Scientist: The target is an SH3 domain-containing protein from Pseudomonadota, possibly just one domain of it.

Its sequence is: MKFVVITQHRSEYPAPITFAKGAALVVGECYEGEEGWDNWYFCSTPGQSSGWVPGQVIERLEGDQGRALDDYCARELNVEPGEHLLGSRQLNGWVWCENADGRQGWVPLVVLRKG

The starting design, a 94-residue minibinder, is: SEEIRLALWELAKERMRFYAVYAEDEELYRIYKELRRFAREVRRARGDLRRMLRALREYERFVESAPIPPEARERLLELIRRAIELVEEEIRRQ

The two are predicted to dock like this:
Amino acid sequence: MKFVVITQHRSEYPAPITFAKGAALVVGECYEGEEGWDNWYFCSTPGQSSGWVPGQVIERLEGDQGRALDDYCARELNVEPGEHLLGSRQLNGWVWCENADGRQGWVPLVVLRKG
Amino acid sequence: SEEIRLALWELAKERMRFYAVYAEDEELYRIYKELRRFAREVRRARGDLRRMLRALREYERFVESAPIPPEARERLLELIRRAIELVEEEIRRQ
Repeated sequence: MKFVVITQHRSEYPAPITFAKGAALVVGECYEGEEGWDNWYFCSTPGQSSGWVPGQVIERLEGDQGRALDDYCARELNVEPGEHLLGSRQLNGWVWCENADGRQGWVPLVVLRKG
Repeated sequence: SEEIRLALWELAKERMRFYAVYAEDEELYRIYKELRRFAREVRRARGDLRRMLRALREYERFVESAPIPPEARERLLELIRRAIELVEEEIRRQ
């Protein structure tokens, strides 16, 4: 799907959590939040990264254990108004996009319009 | 209003960042829980602009005085004050 950026977005998050389908996850706190931030869990991967993860990619096991249902990378894409992006996967109000340079990352739907 | 909704969305994103960066520190995790409590009060005021304004002003006062790292305080205050301005503007339009 084609998008046009209407508001600047710049990433301030530390190193993005990244994992492959089937990865073991420790599933922590569910974010209690405002409109548009439902279904996010703070997860850790074995011995490495942590970060907020959309619940749709988490298979809950026993206790705080989970398993990745799909590949996931929390990397965000820096964008400027007027940029044209190709969007694909959408999770929890974010769109996985590719810019003209071929760089990929999540962009919030709230800074985009279709077109 | 859509502008208020977007401002609160951005404020929530900043709280998520606060957790990700600071929650291993016990004192800052306690502050995160207070940030979450203030955010809940703002959310519960949905549909009542004057209640929302009071909740946002209490949130602002907390962030101004709490022992929060200066960079995080600056970002939180910027977003809270934008939300206050938008709510005040919406009240005036009624």

What is the site like?

Colleague: Every structure and binding outcome here is computed, not measured. The target offers an aromatic surface, including Tyr31, Trp37, Phe42, Trp52 and Trp94, and several glutamates. The binder's first helix lays Trp9, Met16 and Tyr19 against the rings, while its second brings arginines to the acidic stretch around target Glu32.

Scientist: Taking that as the parent for the first step, does the binder bind better with Tyr19Asn + Arg36Glu?

Colleague: No, it is predicted to bind worse, in a different pose. Binder Tyr19 rests against target Phe42 and Trp52 and hydrogen-bonds to Glu29; asparagine holds no lasting contact. Binder Arg36 pairs with target Glu29 and Glu32, whereas glutamate puts like charges together. Either swap could be responsible.

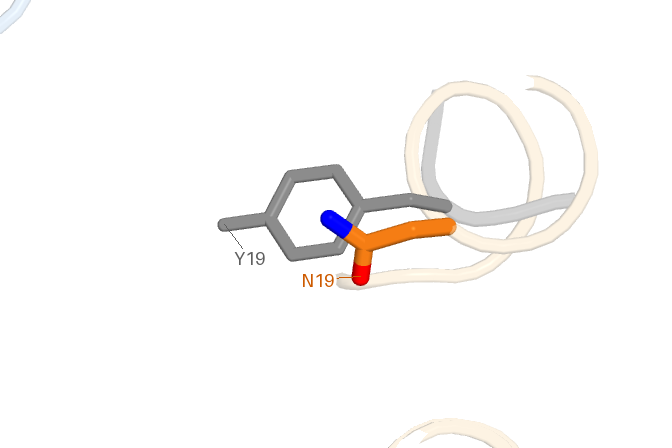
Tyr19Asn with the old binder overlaid on the new pose, old side chain gray and new orange; target residues, blue in close-ups, are too distant to draw. Throughout, dashed lines are the polar contacts of just the one model drawn; a bond that most other predictions lack is treated as absent in the text.

Scientist: Should Lys13Met go into the affinity-maturation round?

Colleague: No; it seems to undermine predicted binding badly. On the first helix, methionine still touches target Trp94 but loses lysine's contact with Trp37 and salt bridge to Glu76. Nearby backbone hydrogen bonds go too, suggesting that the charge anchors this stretch.

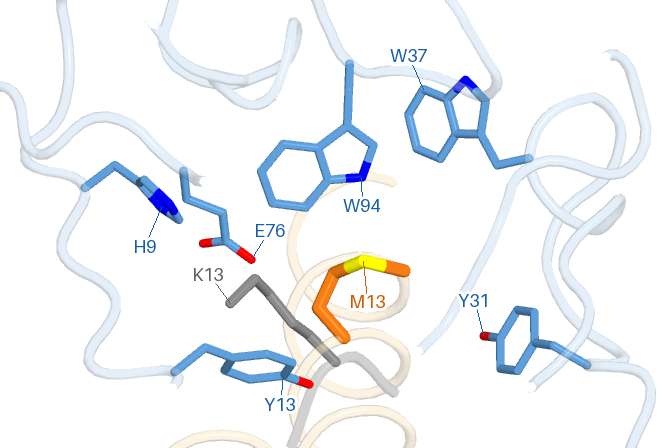
Lys13Met with target Trp37, Glu76 and Trp94.

Scientist: Can the Lys13Arg + Glu14Gln variant out-bind the parent?

Colleague: Yes, it is predicted to, and becomes the parent. Arginine keeps the bridge to target Glu76, adds one to Glu12 and hydrogen-bonds to the target's Arg10 backbone. Glutamine also bonds to Glu12, where glutamate had no steady partner. Both swaps plausibly suit this acidic patch.

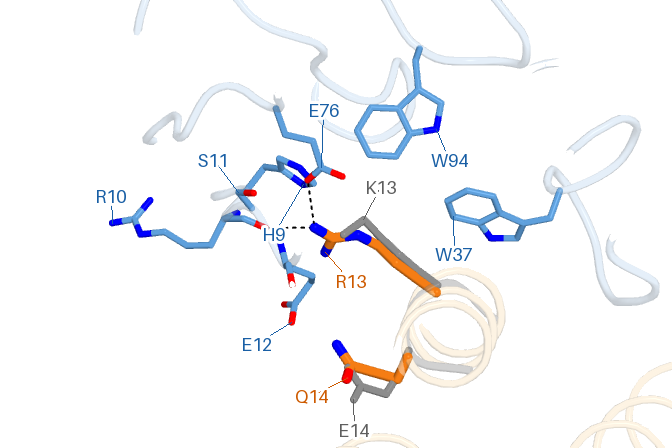
Lys13Arg + Glu14Gln with target Arg10, Glu12 and Glu76.

Scientist: Is binding better with Tyr19Ile?

Colleague: No, it is modelled as worse. Isoleucine retains target Phe42 and Trp52 but loses Glu29, and binder Ala20 leaves Phe42. Despite new contacts elsewhere, a flat ring seems to fit better than a branched chain.

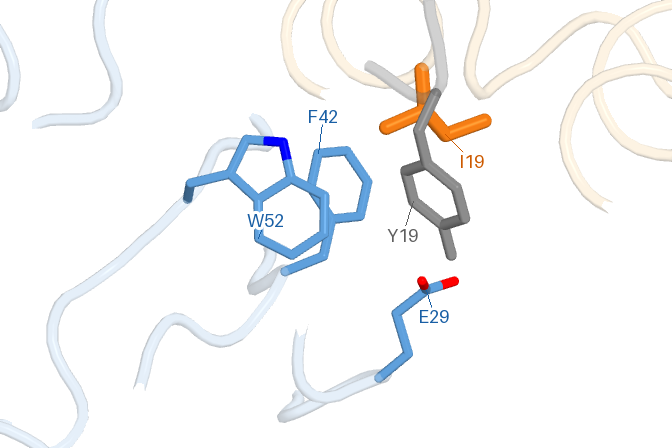
Tyr19Ile with target Glu29, Phe42 and Trp52.

Scientist: Should Glu26Pro go into maturation?

Colleague: It's optional; predicted binding seems unaffected, so the parent stays. Neither residue at this second-helix position engages the target steadily, and contacts lost by binder Arg15 and Arg43 carry no evident cost.

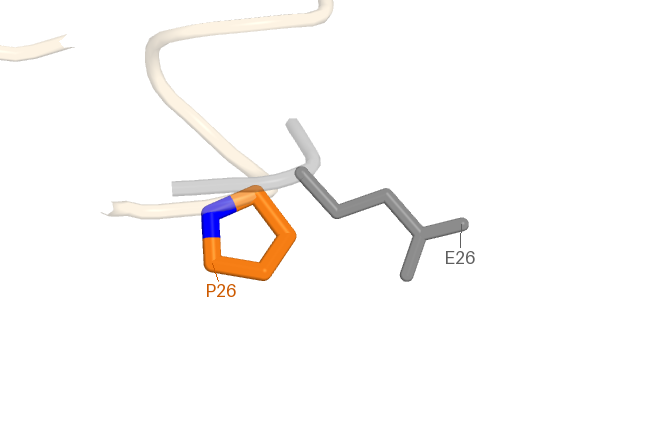
Glu26Pro, with no target residue near enough to draw.

Scientist: Can Trp9Arg + Ala12Ser beat the parent?

Colleague: No, it falls short in the prediction. Binder Trp9 nestles among target Trp37, Trp94, Pro108 and Val110, while arginine only grazes Trp37. Serine adds a hydrogen bond to target Tyr31, but losing the large hydrophobic ring probably outweighs that.

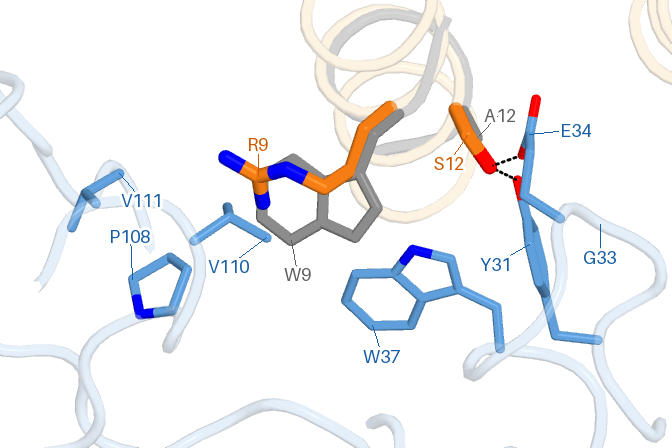
Trp9Arg + Ala12Ser with target Tyr31, Trp37, Pro108 and Val110.

Scientist: Does the binder do better with Gln14Glu + Arg75Lys?

Colleague: No, computed binding is worse. Target Glu12 loses its hydrogen bond from binder Gln14 and its salt bridges from binder Arg13 and fourth-helix Arg75. Glutamate may repel it, and the shorter lysine hardly reaches it.

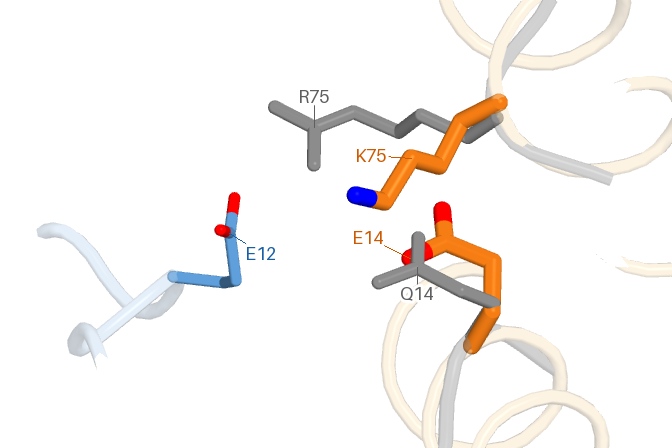
Gln14Glu + Arg75Lys with target Glu12.

Scientist: Does Met16Ile + Tyr19Thr belong in the maturation round?

Colleague: No; it is expected to weaken binding greatly. Binder Met16 lies among target Tyr31, Trp37, Trp40 and Trp52; isoleucine loses Trp40 and the backbone hydrogen bond to Trp52. Threonine gives up target Glu29. Both replacements branch near the backbone and probably lack the reach.

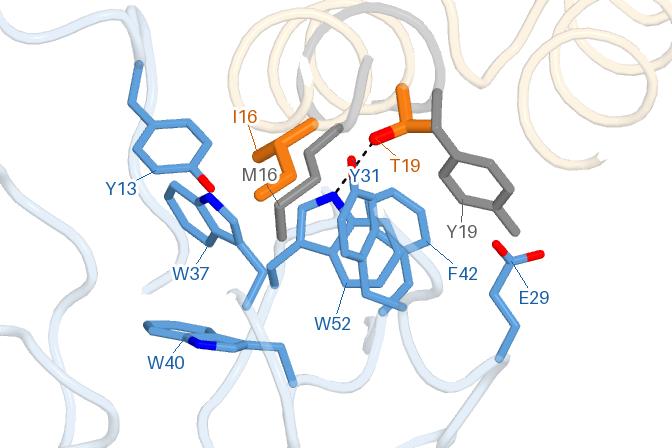
Met16Ile + Tyr19Thr with target Glu29, Trp40, Phe42 and Trp52.

Scientist: Can Gln14Asn out-bind the parent?

Colleague: No, it is predicted to fall short. The hydrogen bond to target Glu12 disappears, presumably because asparagine carries the same amide on a chain one carbon shorter.

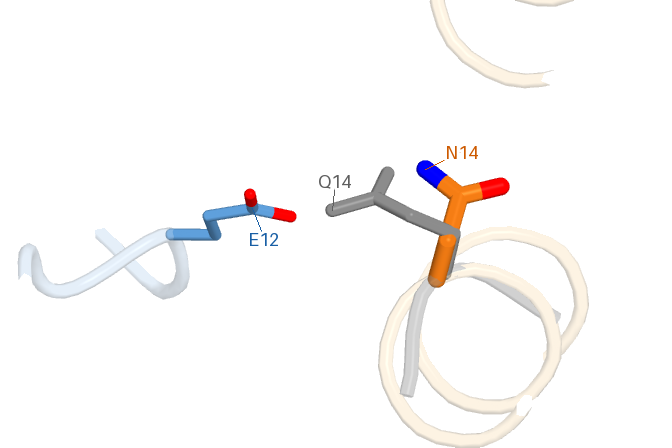
Gln14Asn with target Glu12.

Scientist: Is the target bound better with Ala12Gly + Arg36Lys?

Colleague: Yes, modelled binding improves, and both swaps carry forward. Glycine keeps the backbone hydrogen bond to target Tyr31 while shedding alanine's packing against Glu34 and Trp37. Lysine keeps the bridge to target Glu29 and adds contact with Glu32. These contacts don't settle which swap helps.

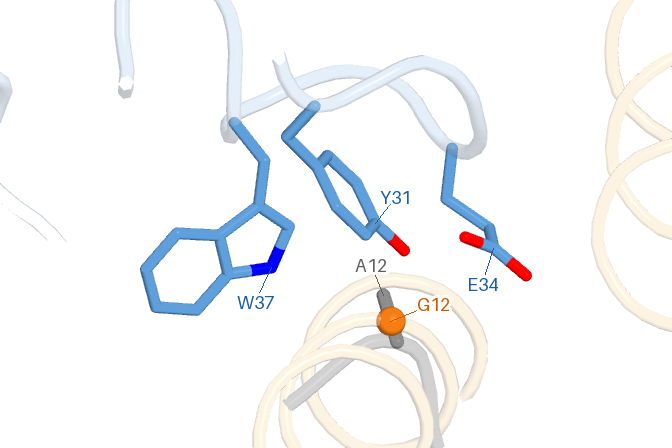
Ala12Gly with target Tyr31, Glu34 and Trp37.

Scientist: Should Arg15Ile go into maturation?

Colleague: Yes; it seems to boost predicted binding, and joins the parent. This first-helix position gives up hydrogen bonds to target Tyr31 and Glu32 and a bridge to Glu34, keeping only packing against Tyr31. Meanwhile, binder Tyr32 gains a hydrogen bond to target Glu29. A compact hydrophobic side chain may let the second helix settle better.

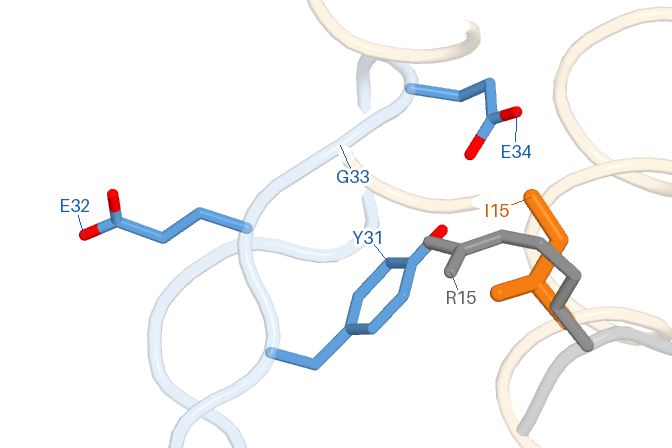
Arg15Ile with target Tyr31, Glu32 and Glu34.

Scientist: Can Arg13Glu + Tyr32Arg outdo that parent?

Colleague: No, its computed binding falls far short. Glutamate faces target Glu76 with a like charge, replacing a salt bridge, and the bond to target Arg10 goes. The new arginine loses tyrosine's hold on target Glu29 and Tyr31, so both swaps may hurt.

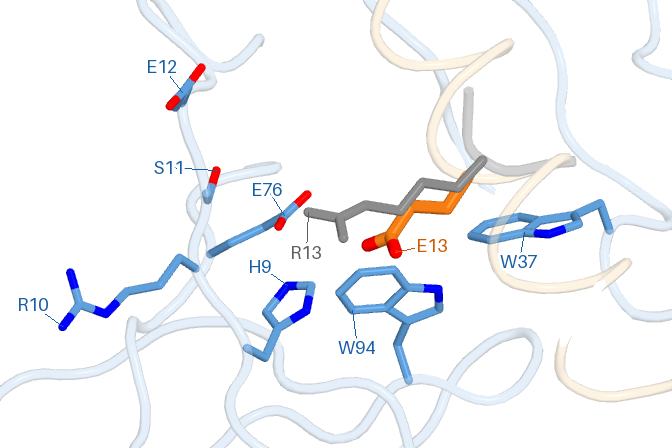
Arg13Glu with target Arg10, Glu12, Trp37 and Glu76.

Scientist: Does Leu6Gly + Ala20Leu improve binding?

Colleague: No, the prediction is worse. Leucine at 20 keeps target Phe42 and adds Tyr13, but glycine at 6 nearly abandons target Val110. Glycine may also loosen the first helix, though this step doesn't separate the swaps.

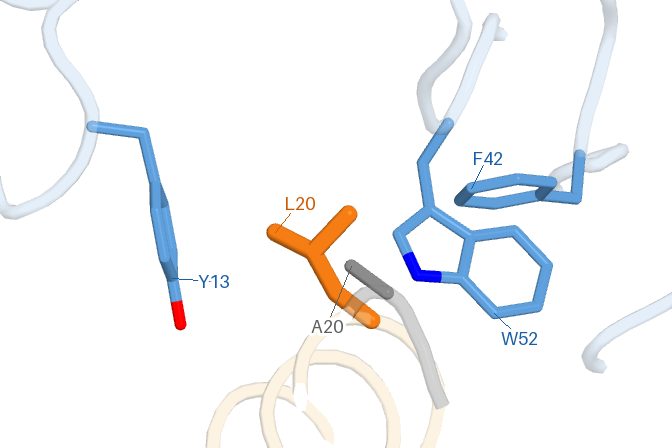
Ala20Leu with target Tyr13, Phe42 and Trp52.

Scientist: Is Arg13Val one for the maturation round?

Colleague: No; it appears to undermine modelled binding. Valine merely brushes target Trp94, losing arginine's contacts with Arg10, Glu12, Trp37 and Glu76. As with methionine and glutamate here, the missing positive charge is a likely cause.

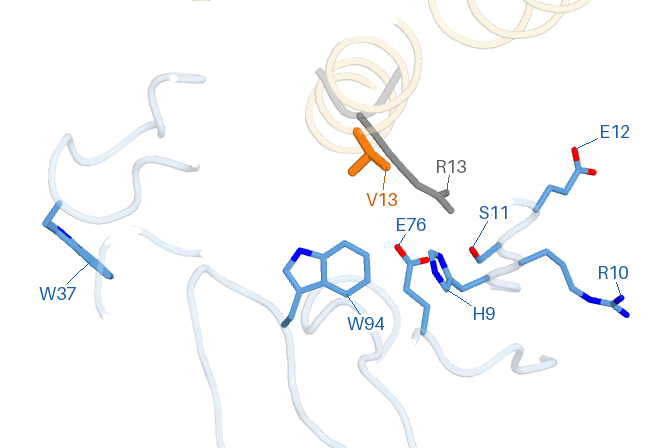
Arg13Val with target Arg10, Trp37, Glu76 and Trp94.

Scientist: Can Lys36Arg out-bind the parent?

Colleague: Yes, it can in the prediction, and becomes the new parent. Arginine keeps target Glu29 and Tyr31, trading a hydrogen bond to the Cys30 backbone for contact with Glu32. Its broad charged tip may suit this acidic stretch. Since this restores the original residue, the earlier paired gain may owe more to glycine.

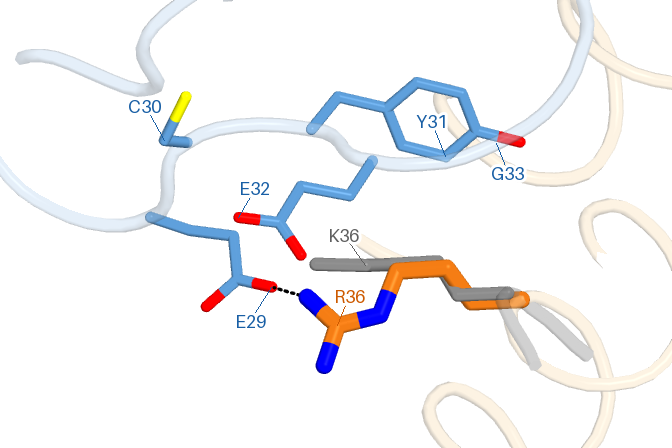
Lys36Arg with target Glu29, Cys30, Tyr31 and Glu32.

Scientist: Does the binder bind better with Gly12His?

Colleague: No, it is predicted to bind far worse. Histidine makes its own contacts with target Tyr31 and Trp37, but Trp37 loses its backbone hydrogen bond with binder Trp9 and its packing with binder Arg13 and Met16. The added bulk seems to displace its neighbours.

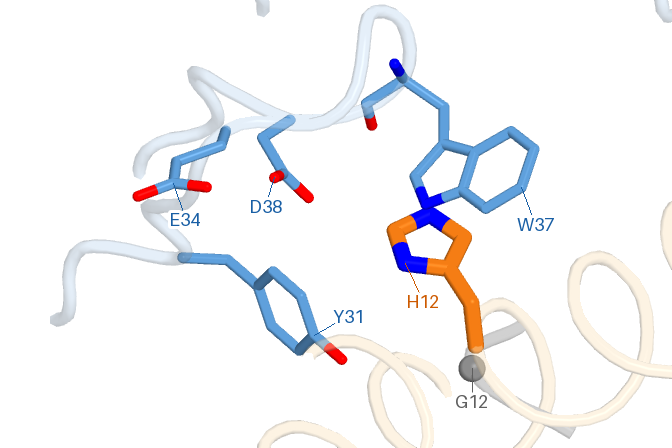
Gly12His with target Tyr31, Glu34 and Trp37.

Scientist: Should Tyr19Phe + Arg43Asn go into maturation?

Colleague: That's optional; computed binding is about the same, and the parent stays. Phenylalanine keeps target Glu29, Phe42 and Trp52, suggesting the hydroxyl is dispensable. On the second helix, asparagine exchanges arginine's links to target Gly33 and Asp38 for a hydrogen bond to Glu35.

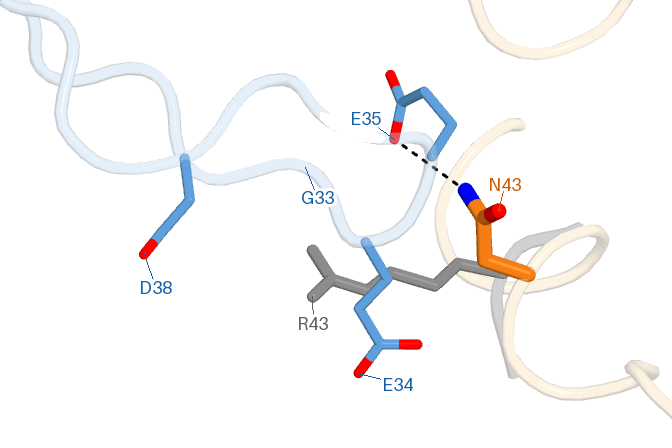
Arg43Asn with target Gly33, Glu34, Glu35 and Asp38.

Scientist: Can Leu6Ala + Ala39Gln beat the parent?

Colleague: No, it is expected to fall short. Alanine at 6 no longer reaches target Val110. Binder Ala39 sits against target Gly33 and Glu34, while glutamine, perhaps too large there, only skims Tyr31. Either loss could matter.

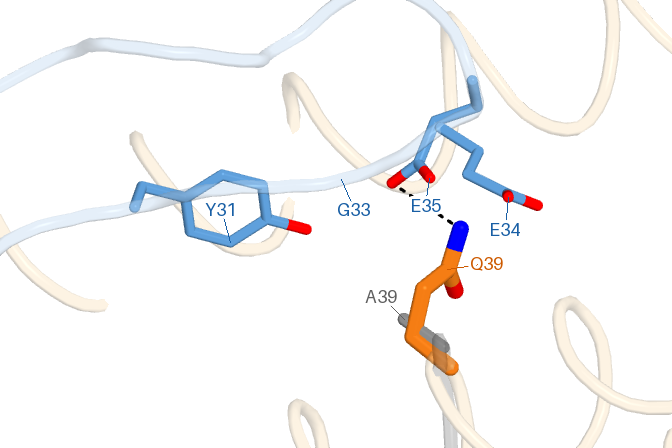
Ala39Gln with target Tyr31, Gly33 and Glu34.

Scientist: Which design comes out best overall?

Colleague: The one carrying Ala12Gly + Lys13Arg + Glu14Gln + Arg15Ile, with Arg36 restored. It is predicted to bind far better than the start, with a confidently modelled interface.

Its sequence is: SEEIRLALWELGRQIMRFYAVYAEDEELYRIYKELRRFAREVRRARGDLRRMLRALREYERFVESAPIPPEARERLLELIRRAIELVEEEIRRQ

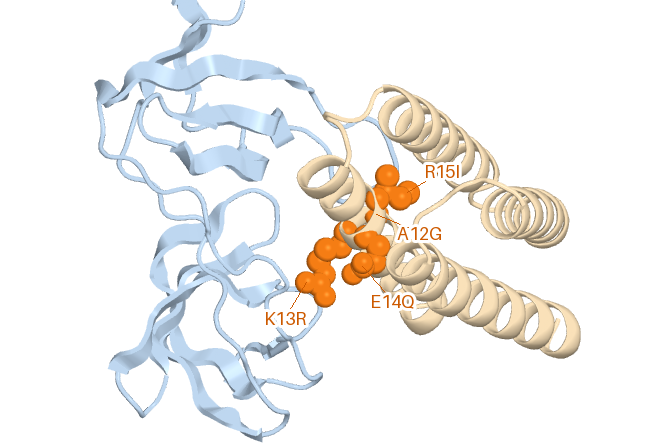
The final complex, target pale blue and binder pale orange, with side chains that differ from the start as orange spheres.

Scientist: So what does this target want from a binder?

Colleague: The predictions favor a first helix that covers the target's aromatic surface with large Trp9, long Met16, hydrophobic Ile15 and an aromatic ring at 19, probably helped by Leu6. Binder position 12 does best small, and perhaps 39 too.

Around that core, they favor partners for the target's acids: binder Arg13 for target Glu76, binder Gln14 and Arg75 for target Glu12, and binder Tyr32 and Arg36 for target Glu29. They argue against glutamates facing those acids, an uncharged residue at 13, a shorter amide at 14, branched replacements at 19 and possibly 16, and bulk at 12 that crowds target Trp37.